The surface that the binder covers on this target, a SnoaL-like domain-containing protein from Lujinxingia, is assembled from strands, helices and the loops between them. It mixes aromatic rings and methionines with acidic side chains and exposed backbone. The binder is a nanobody, numbered sequentially along its chain rather than by an antibody convention. Nothing here is measured in a laboratory: every structure and every verdict on binding is computed.

Target sequence: MSMSAKDFLRAYNDAFIEPDVDFLVSHTSEDIRWEMVGETVIEGRAAFQEALSQMEGSTTLEMNVDTLYVTDGRGTVSGTMRTLSALGEEYHFAFCDLYEFEGDSELRVTKLTAYVITLTET

Starting nanobody: QVQLQESGGGLEQPGGSLRLSCATSGVIFIINELGWYRQAPGKQRELVATFTEGGKIDYADFVEGRFTISRDNAKNTVYLQMNGLRPEDTAVYYCHAKMSHARINLTFDYWGQGTQVTVSS

Here is the predicted structure of the unmutated complex.
Amino acid sequence: MSMSAKDFLRAYNDAFIEPDVDFLVSHTSEDIRWEMVGETVIEGRAAFQEALSQMEGSTTLEMNVDTLYVTDGRGTVSGTMRTLSALGEEYHFAFCDLYEFEGDSELRVTKLTAYVITLTET
Amino acid sequence: QVQLQESGGGLEQPGGSLRLSCATSGVIFIINELGWYRQAPGKQRELVATFTEGGKIDYADFVEGRFTISRDNAKNTVYLQMNGLRPEDTAVYYCHAKMSHARINLTFDYWGQGTQVTVSS
């Protein structure tokens, strides 16, 4: 059982929420490709770091990780989130993130692909 | 893909009224700011009215109580009711939204195509 890669992805996912920008940048490759499917692609560690400085406006109220899988330098994290907008409105999402990472003792994310679906409240 | 679509522009007489509408579409984004800007020929684009933090409303000084911004959250639509129109209100009016990507809270600015408002002199 390899807990280090699994623990790494959990820590990386948590770092987006805290947020822990230093952790994210230090564990991201120079040639990172960060895709928000259907919207934008951010390429390179410099652009990645600049984008993280613009994480504002919304507040995470809840995050539930439903699945987390890792095999052969690839991983998947999926679950749901509730978020409060700057306008004071609540949103509910399902997400599925696909990871590629490299390294042995010190892992770095080389690719992050995020899929998001809005959930309707009933 | 996020899209903003304006409507309601046209030609009016001084003192007249127009109501602009902007429908937003997109399923993965959180709206953090939503409002209206305008650009007259030869001038820079300027704020007219917008919803900001906490749902507060910012109006530009030149509005002078003549315009009212409102929204219909069920339809993701923002409106600008324009009363007491003046020739200097002649401009292209743009819908603007600041939206965050839901998963990662990364913020983007979106603009509509613009709708022409012309007030005769």
């Amino acid at each position: 059982m390899s807990m280090s890669a699994k623990d790494f992805l959990r820590a990386y996912n948590d770092a987006f929420i805290e947020p822990d920008v230093d952790f994210l940048v230090s564990h991201t490759s120079e040639d990172i490709r960060w895709e928000m499917v259907g919207e934008t692609v951010i390429e390179g560690r410099a652009a990645f770091q600049e984008a993280l400085s613009q994480m504002e406006g919304s507040t995470t109220l809840e995050m539930n990780v439903d699945t987390l899988y890792v095999t052969d330098g690839r991983g998947t994290v999926s679950g749901t989130m509730r978020t409060l907008s700057a306008l004071g409105e609540e949103y509910h999402f399902a997400f599925c993130d696909l990871y590629e990472f490299e390294g042995d003792s010190e892992l770095r994310v080389t690719k992050l692909t995020a899929y998001v679906i809005t959930l309707t409240e009933t | 893909q996020v899209q903003l679509q304006e409507s309601g522009g046209g030609l009016e007489q001084p003192g007249g009224s127009l109501r602009l509408s902007c429908a937003t579409s997109g399923v993965i984004f959180i709206i953090n700011e939503l409002g209206w800007y305008r650009q007259a020929p030869g001038k820079q684009r300027e704020l007219v009215a917008t919803f900001t933090e906490g749902g507060k409303i910012d109006y530009a000084d030149f509005v002078e109580g003549r315009f009212t911004i409102s929204r219909d959250n069920a339809k993701n639509t923002v409106y600008l009711q324009m009363n007491g129109l003046r020739p200097e209100d002649t401009a292209v009016y743009y819908c603007h939204a600041k939206m965050s990507h839901a998963r990662i809270n990364l913020t983007f600015d979106y603009w509509g195509q613009g709708t022409q408002v012309t007030v005769s002199s």

At the outset, the binder's CDR1 lies against target residues including Y91 and F93, while CDR3 reaches F16, W34 and D97. Each design is made from the working design, the best so far, and compared with it. All replacements are in the binder.

The first design combines E53P and S100R, and it seems from the prediction to bind far less strongly than the starting nanobody. E53 in CDR2 only grazes target A86, as S100 in CDR3 does target E56 and S58. The variant has no reliable pose. Proline may constrain its loop, or arginine may lack room, but the two cannot be separated. Both are dropped.

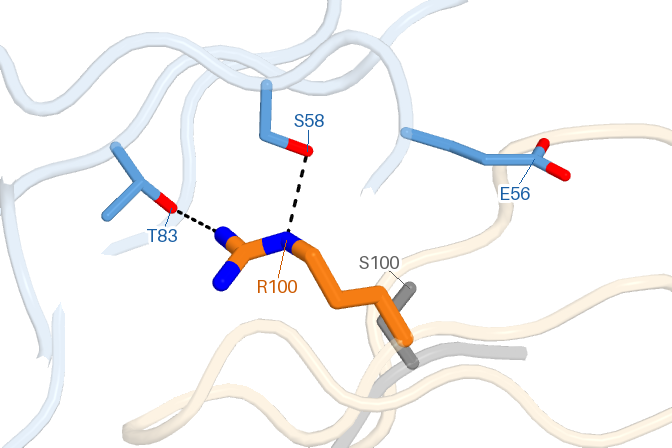
S100R near target E56, S58 and T83, with the old side chain in gray, the new in orange and target residues in blue. Dashes in these pictures mark polar contacts in a single prediction; a bond that most other predictions lack is treated as absent in the text.

On the next prediction, N105Y would make binding weaker. This CDR3 asparagine rests against target E56 and S58 and hydrogen bonds to the S58 backbone. Tyrosine gives up that bond and reaches target I17, M55 and T60, forming new hydrogen bonds to I17 and T60. These additions do not explain the decline, and asparagine stays.

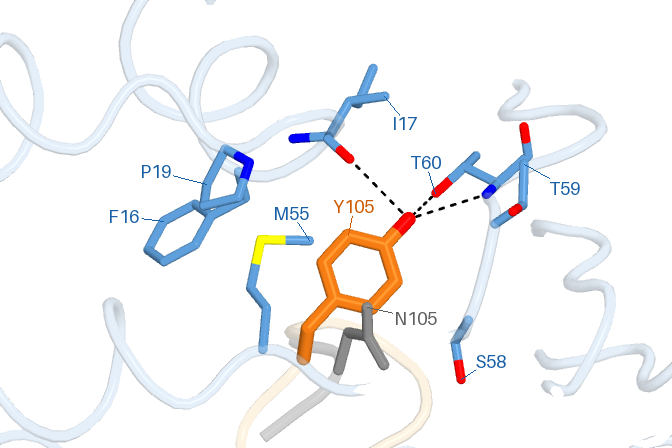
N105Y among target I17, M55, S58 and T60.

Make I30F, and predicted binding falls sharply. I30 in CDR1 sits against target S58, T83, S85, Y91 and F93. Phenylalanine keeps all but F93, while the binder's I31 loses its backbone hydrogen bond to target Y91 and N32 loses its bond to target S58. The site appears to suit isoleucine's compact, branched shape, with a ring unsettling the neighbors. I30 is retained.

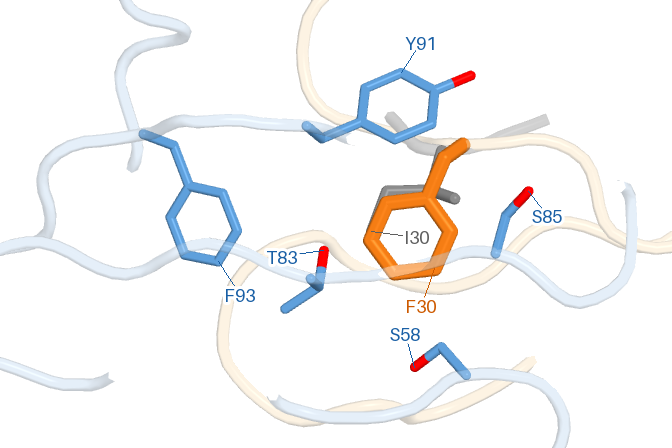
I30F beside target T83, S85, Y91 and F93.

Against the working design, a variant with I28G, T52S and L106I is predicted to be the stronger binder. In CDR1, position 28 trades side-chain packing on target V116 for a backbone hydrogen bond to target T118, and the binder's V27 now meets target I117. Glycine may let the loop lie closer to this strand. Position 52 remains marginal, while 106 in CDR3 keeps target A51 and exchanges M36 for W34. The credit cannot be divided, and all three replacements enter the working design.

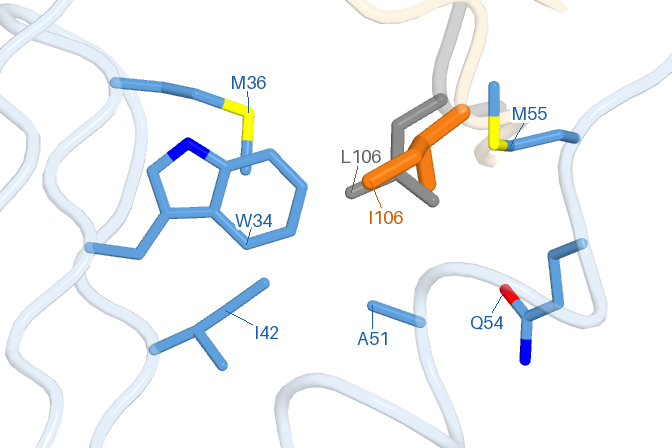
L106I near target W34, M36 and A51.

The design carrying G28L and I31R seems, as modelled, to bind much less strongly. Both original residues use their backbones, G28 bonding to target T118 and I31 to target S85 and Y91. Such bonds demand a close approach, which longer side chains might obstruct, but no dependable pose emerges to show this. Neither replacement is kept.

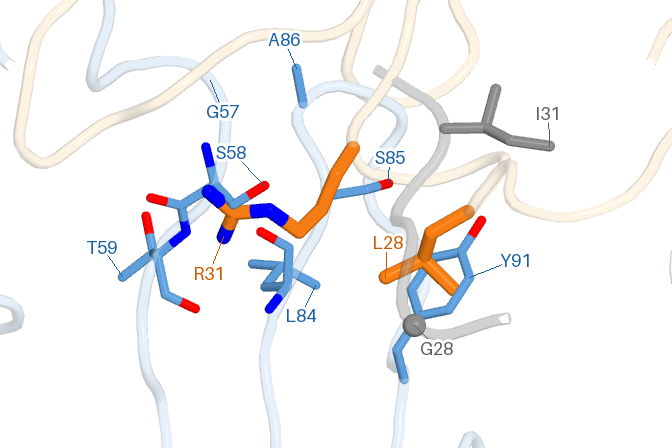
I31R and G28L laid onto the earlier design's pose, with target S85, A86 and Y91.

Together, F29L, I30L and F108W would weaken binding on this prediction. Position 29 moves from target E39 to M36, and position 108 in CDR3 from target M36 to W34 and T40. Leucine at 30 touches the same residues as isoleucine. Elsewhere, the binder's T107 loses a backbone hydrogen bond to target Q54. Preserving hydrophobic character seems insufficient when the shapes change, and the trio is set aside.

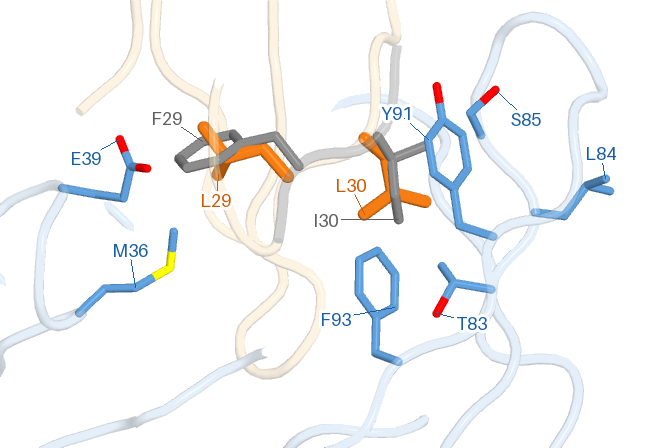
I30L and F29L with target M36, E39, Y91 and F93.

With F29I, S100R and R103N, computed binding drops steeply. R103 in CDR3 forms a salt bridge with target D97, hydrogen bonds to N13, and lies along F95 and V116. Asparagine is shorter and uncharged, so it cannot supply that bridge. However, the variant has no trustworthy pose, it also removes the F29 ring from target E39, and S100R already figures in another design without one. The cause remains open, and the working design stands.

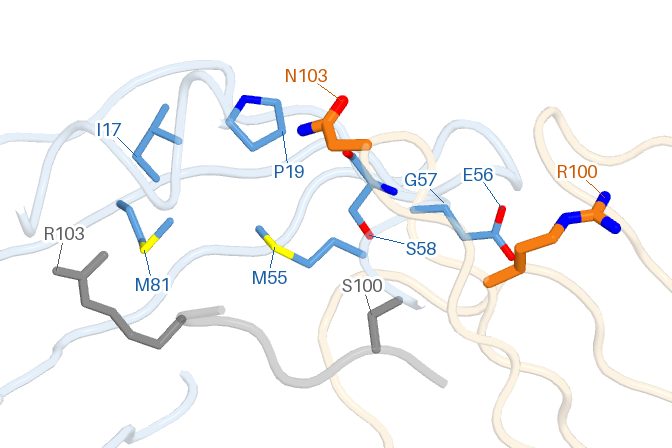
R103N and S100R laid onto the earlier design's pose, with target I17, E56, S58 and M81.

The variant pairing V27L with R103F is expected to be a weaker binder than the working design. Phenylalanine packs widely, against target F16, I17, M63, M81 and F95 among others, but forfeits the bond to N13 and the salt bridge to D97. Covering a carboxylate without a compensating charge is usually costly. L27 also lets go of target I117 and merely brushes T118, so either replacement could be responsible. Both are discarded.

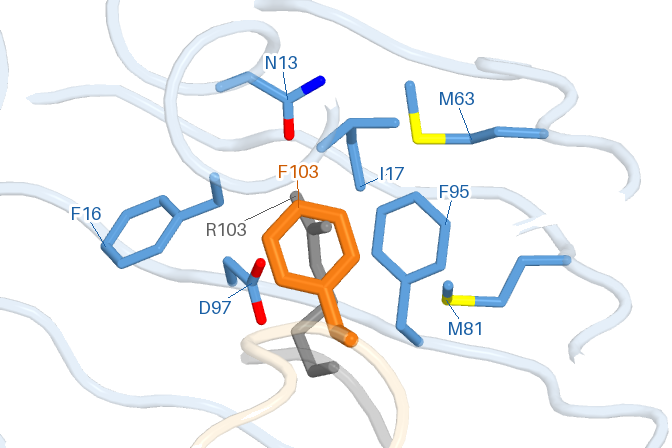
R103F among target N13, F16, F95 and D97.

N32Y with G55L gives a design that appears in the prediction to bind far more weakly. The CDR1 residue N32 hydrogen bonds to target S58 and the backbone of A86. Tyrosine still touches this region but makes neither bond, while leucine at 55 in CDR2 settles against target L87. The added packing probably cannot repay the lost polar pairing, although removing glycine may also strain CDR2. The original residues remain.

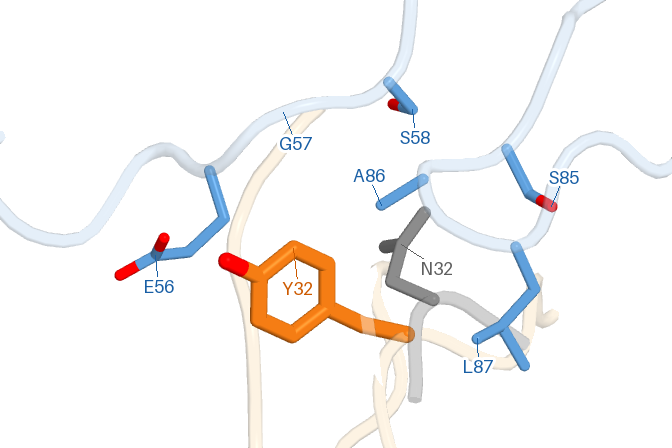
N32Y beside target E56, G57, S58 and A86.

By the prediction, V27I would leave binding essentially unchanged. Valine and isoleucine both lean on target I117, and the extra carbon finds no new partner. Either branched side chain seems adequate here, and the working design keeps valine.

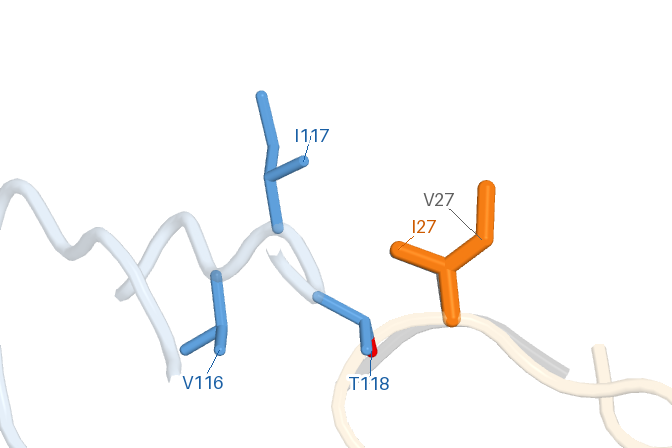
V27I next to target V116, I117 and T118.

Introduce I104T, and modelled binding goes up. Isoleucine at this CDR3 position contacts target F16, W34 and M36, whereas threonine holds only the two aromatics. The binder's N105 also loses contacts with target S58, so the contacts alone do not account for the gain. A smaller side chain bearing a hydroxyl may simply sit more comfortably here. I104T is carried forward.

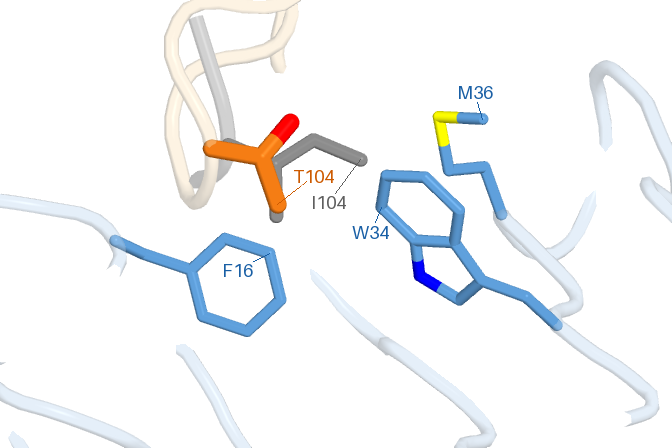
I104T with target F16, W34 and M36.

Compared with this working design, the variant with S100A and T107N is probably the stronger binder, according to the prediction. Alanine surrenders serine's hydrogen bond to the backbone of target E56. Asparagine at 107 preserves threonine's bonds to the backbone of target Q54 and E56, and the binder's I106 gains target M55. A slight reseating of CDR3 could explain the improvement, though neither replacement is tested alone. Both join the working design.

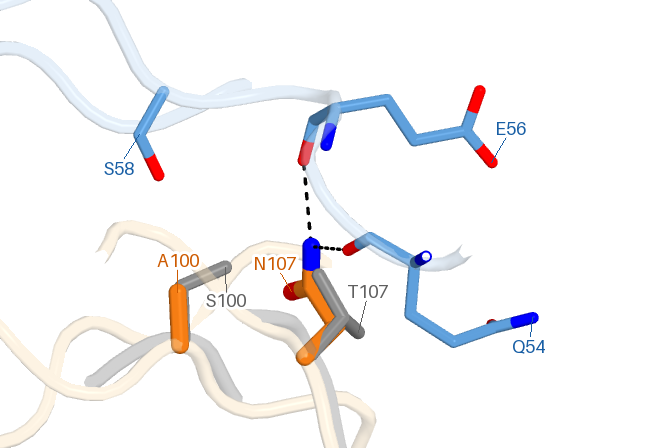
T107N and S100A near target Q54, E56 and S58.

A design with T104V and I106L seems to bind less strongly in the computed comparison. Valine, nearly threonine's shape without the hydroxyl, touches the same target F16 and W34. Leucine keeps target W34 and A51 but swaps L52 and M55 for M36 and Q54, and the binder's N107 loses its backbone-to-backbone bond with target Q54. The missing hydroxyl or the shifted packing could be at fault. T104 and I106 stay.

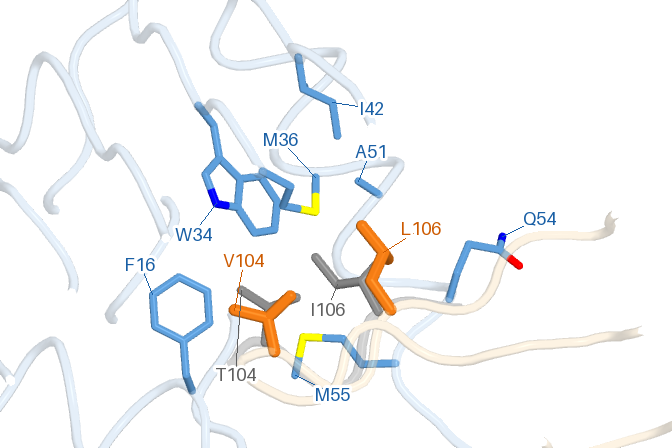
I106L and T104V among target F16, W34, A51 and M55.

F29Y, I30W and E33N, all in CDR1, would make binding much weaker on this prediction. Tyrosine keeps the contact with target E39, and position 33 loses only a glancing touch on target L87. Tryptophan at 30 misses target T83, and the backbone bonds from binder G28 to target T118 and from binder I31 to target Y91 disappear. The resemblance to I30F suggests that bulk at 30 displaces the loop, although the other replacements may contribute. None is adopted.

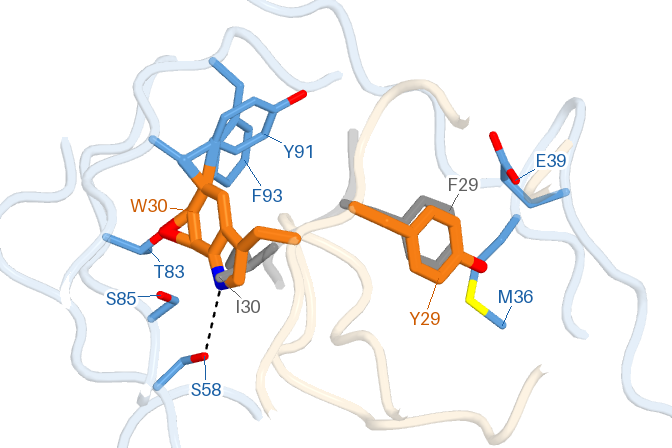
I30W and F29Y with target E39, T83, Y91 and F93.

If A102L is made, expected binding goes down. This CDR3 alanine rests on target F93. Leucine extends to Y91 as well, but the binder's I30 then loses F93, and V27 and G28 lose their hold on target I117 and T118. The two loops share this aromatic patch, so enlarging CDR3 plausibly crowds out CDR1. Alanine is retained.

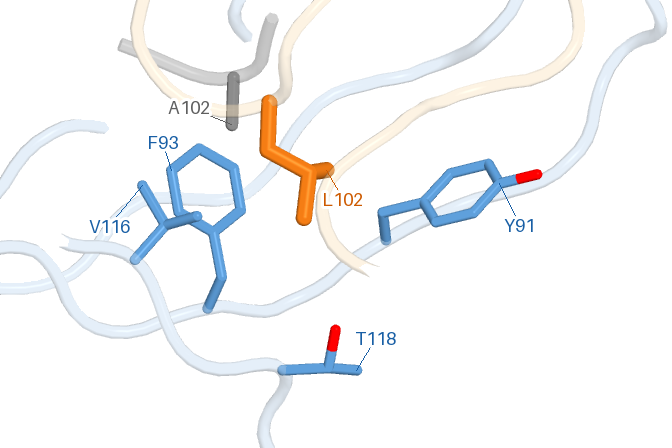
A102L beside target Y91, F93, V116 and T118.

Set against the working design, the S52I variant is predicted to be an equally good binder. Serine and isoleucine in CDR2 both only skim target A86 and L87. The binder's F51 picks up a contact with L87, without evident benefit. This position appears peripheral, and serine stays.

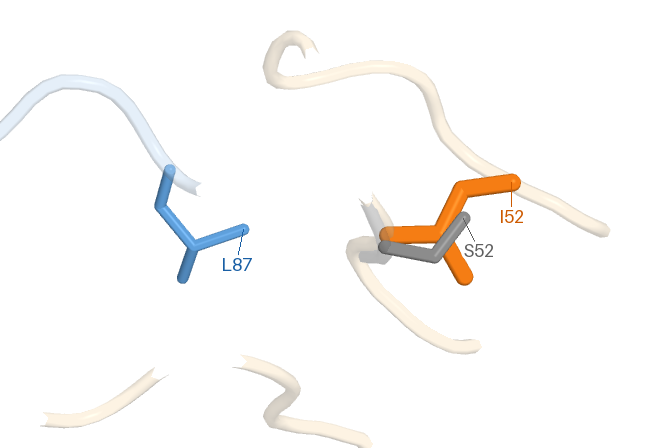
S52I near target L87.

The best design overall carries I28G, T52S, S100A, I104T, L106I and T107N. It has a confidently modelled interface and is predicted to bind far more strongly than the starting nanobody.

Final nanobody: QVQLQESGGGLEQPGGSLRLSCATSGVGFIINELGWYRQAPGKQRELVATFSEGGKIDYADFVEGRFTISRDNAKNTVYLQMNGLRPEDTAVYYCHAKMAHARTNINFDYWGQGTQVTVSS

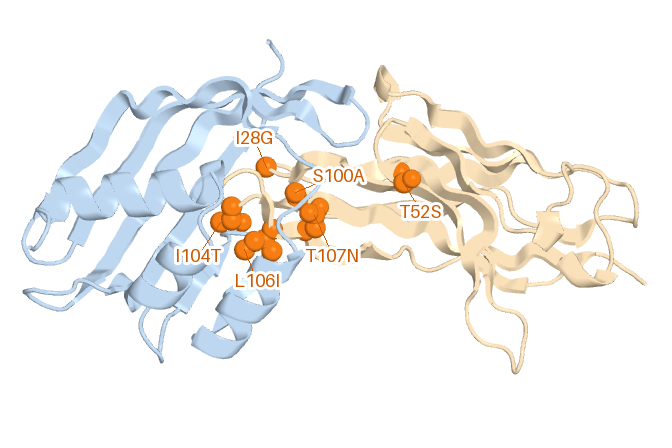
The final complex, with the target in pale blue, the binder in pale orange and side chains that differ from the start as orange spheres.

For this target, the predictions favor close fit over added bulk. The aromatic patch at target Y91 and F93 takes isoleucine at binder position 30 and a small alanine at 102, the choices best supported by single replacements along with threonine at 104, against target F16 and W34, and asparagine rather than tyrosine at 105. Evidence from combined replacements favors arginine at 103 to pair with target D97 and N13, asparagine at 32 to bond with target S58 and A86, and isoleucine at 106 against target W34, A51, L52 and M55. It also favors keeping the backbone bonds from binder positions 28, 31 and 107 to target T118, Y91 and Q54, with glycine at 28. Positions 27 and 52 tolerate isoleucine without gain. The replacements to avoid are rings at 30, a larger side chain at 102 and, less certainly, arginine at 100 or any exchange of a well-placed polar interaction for more packing.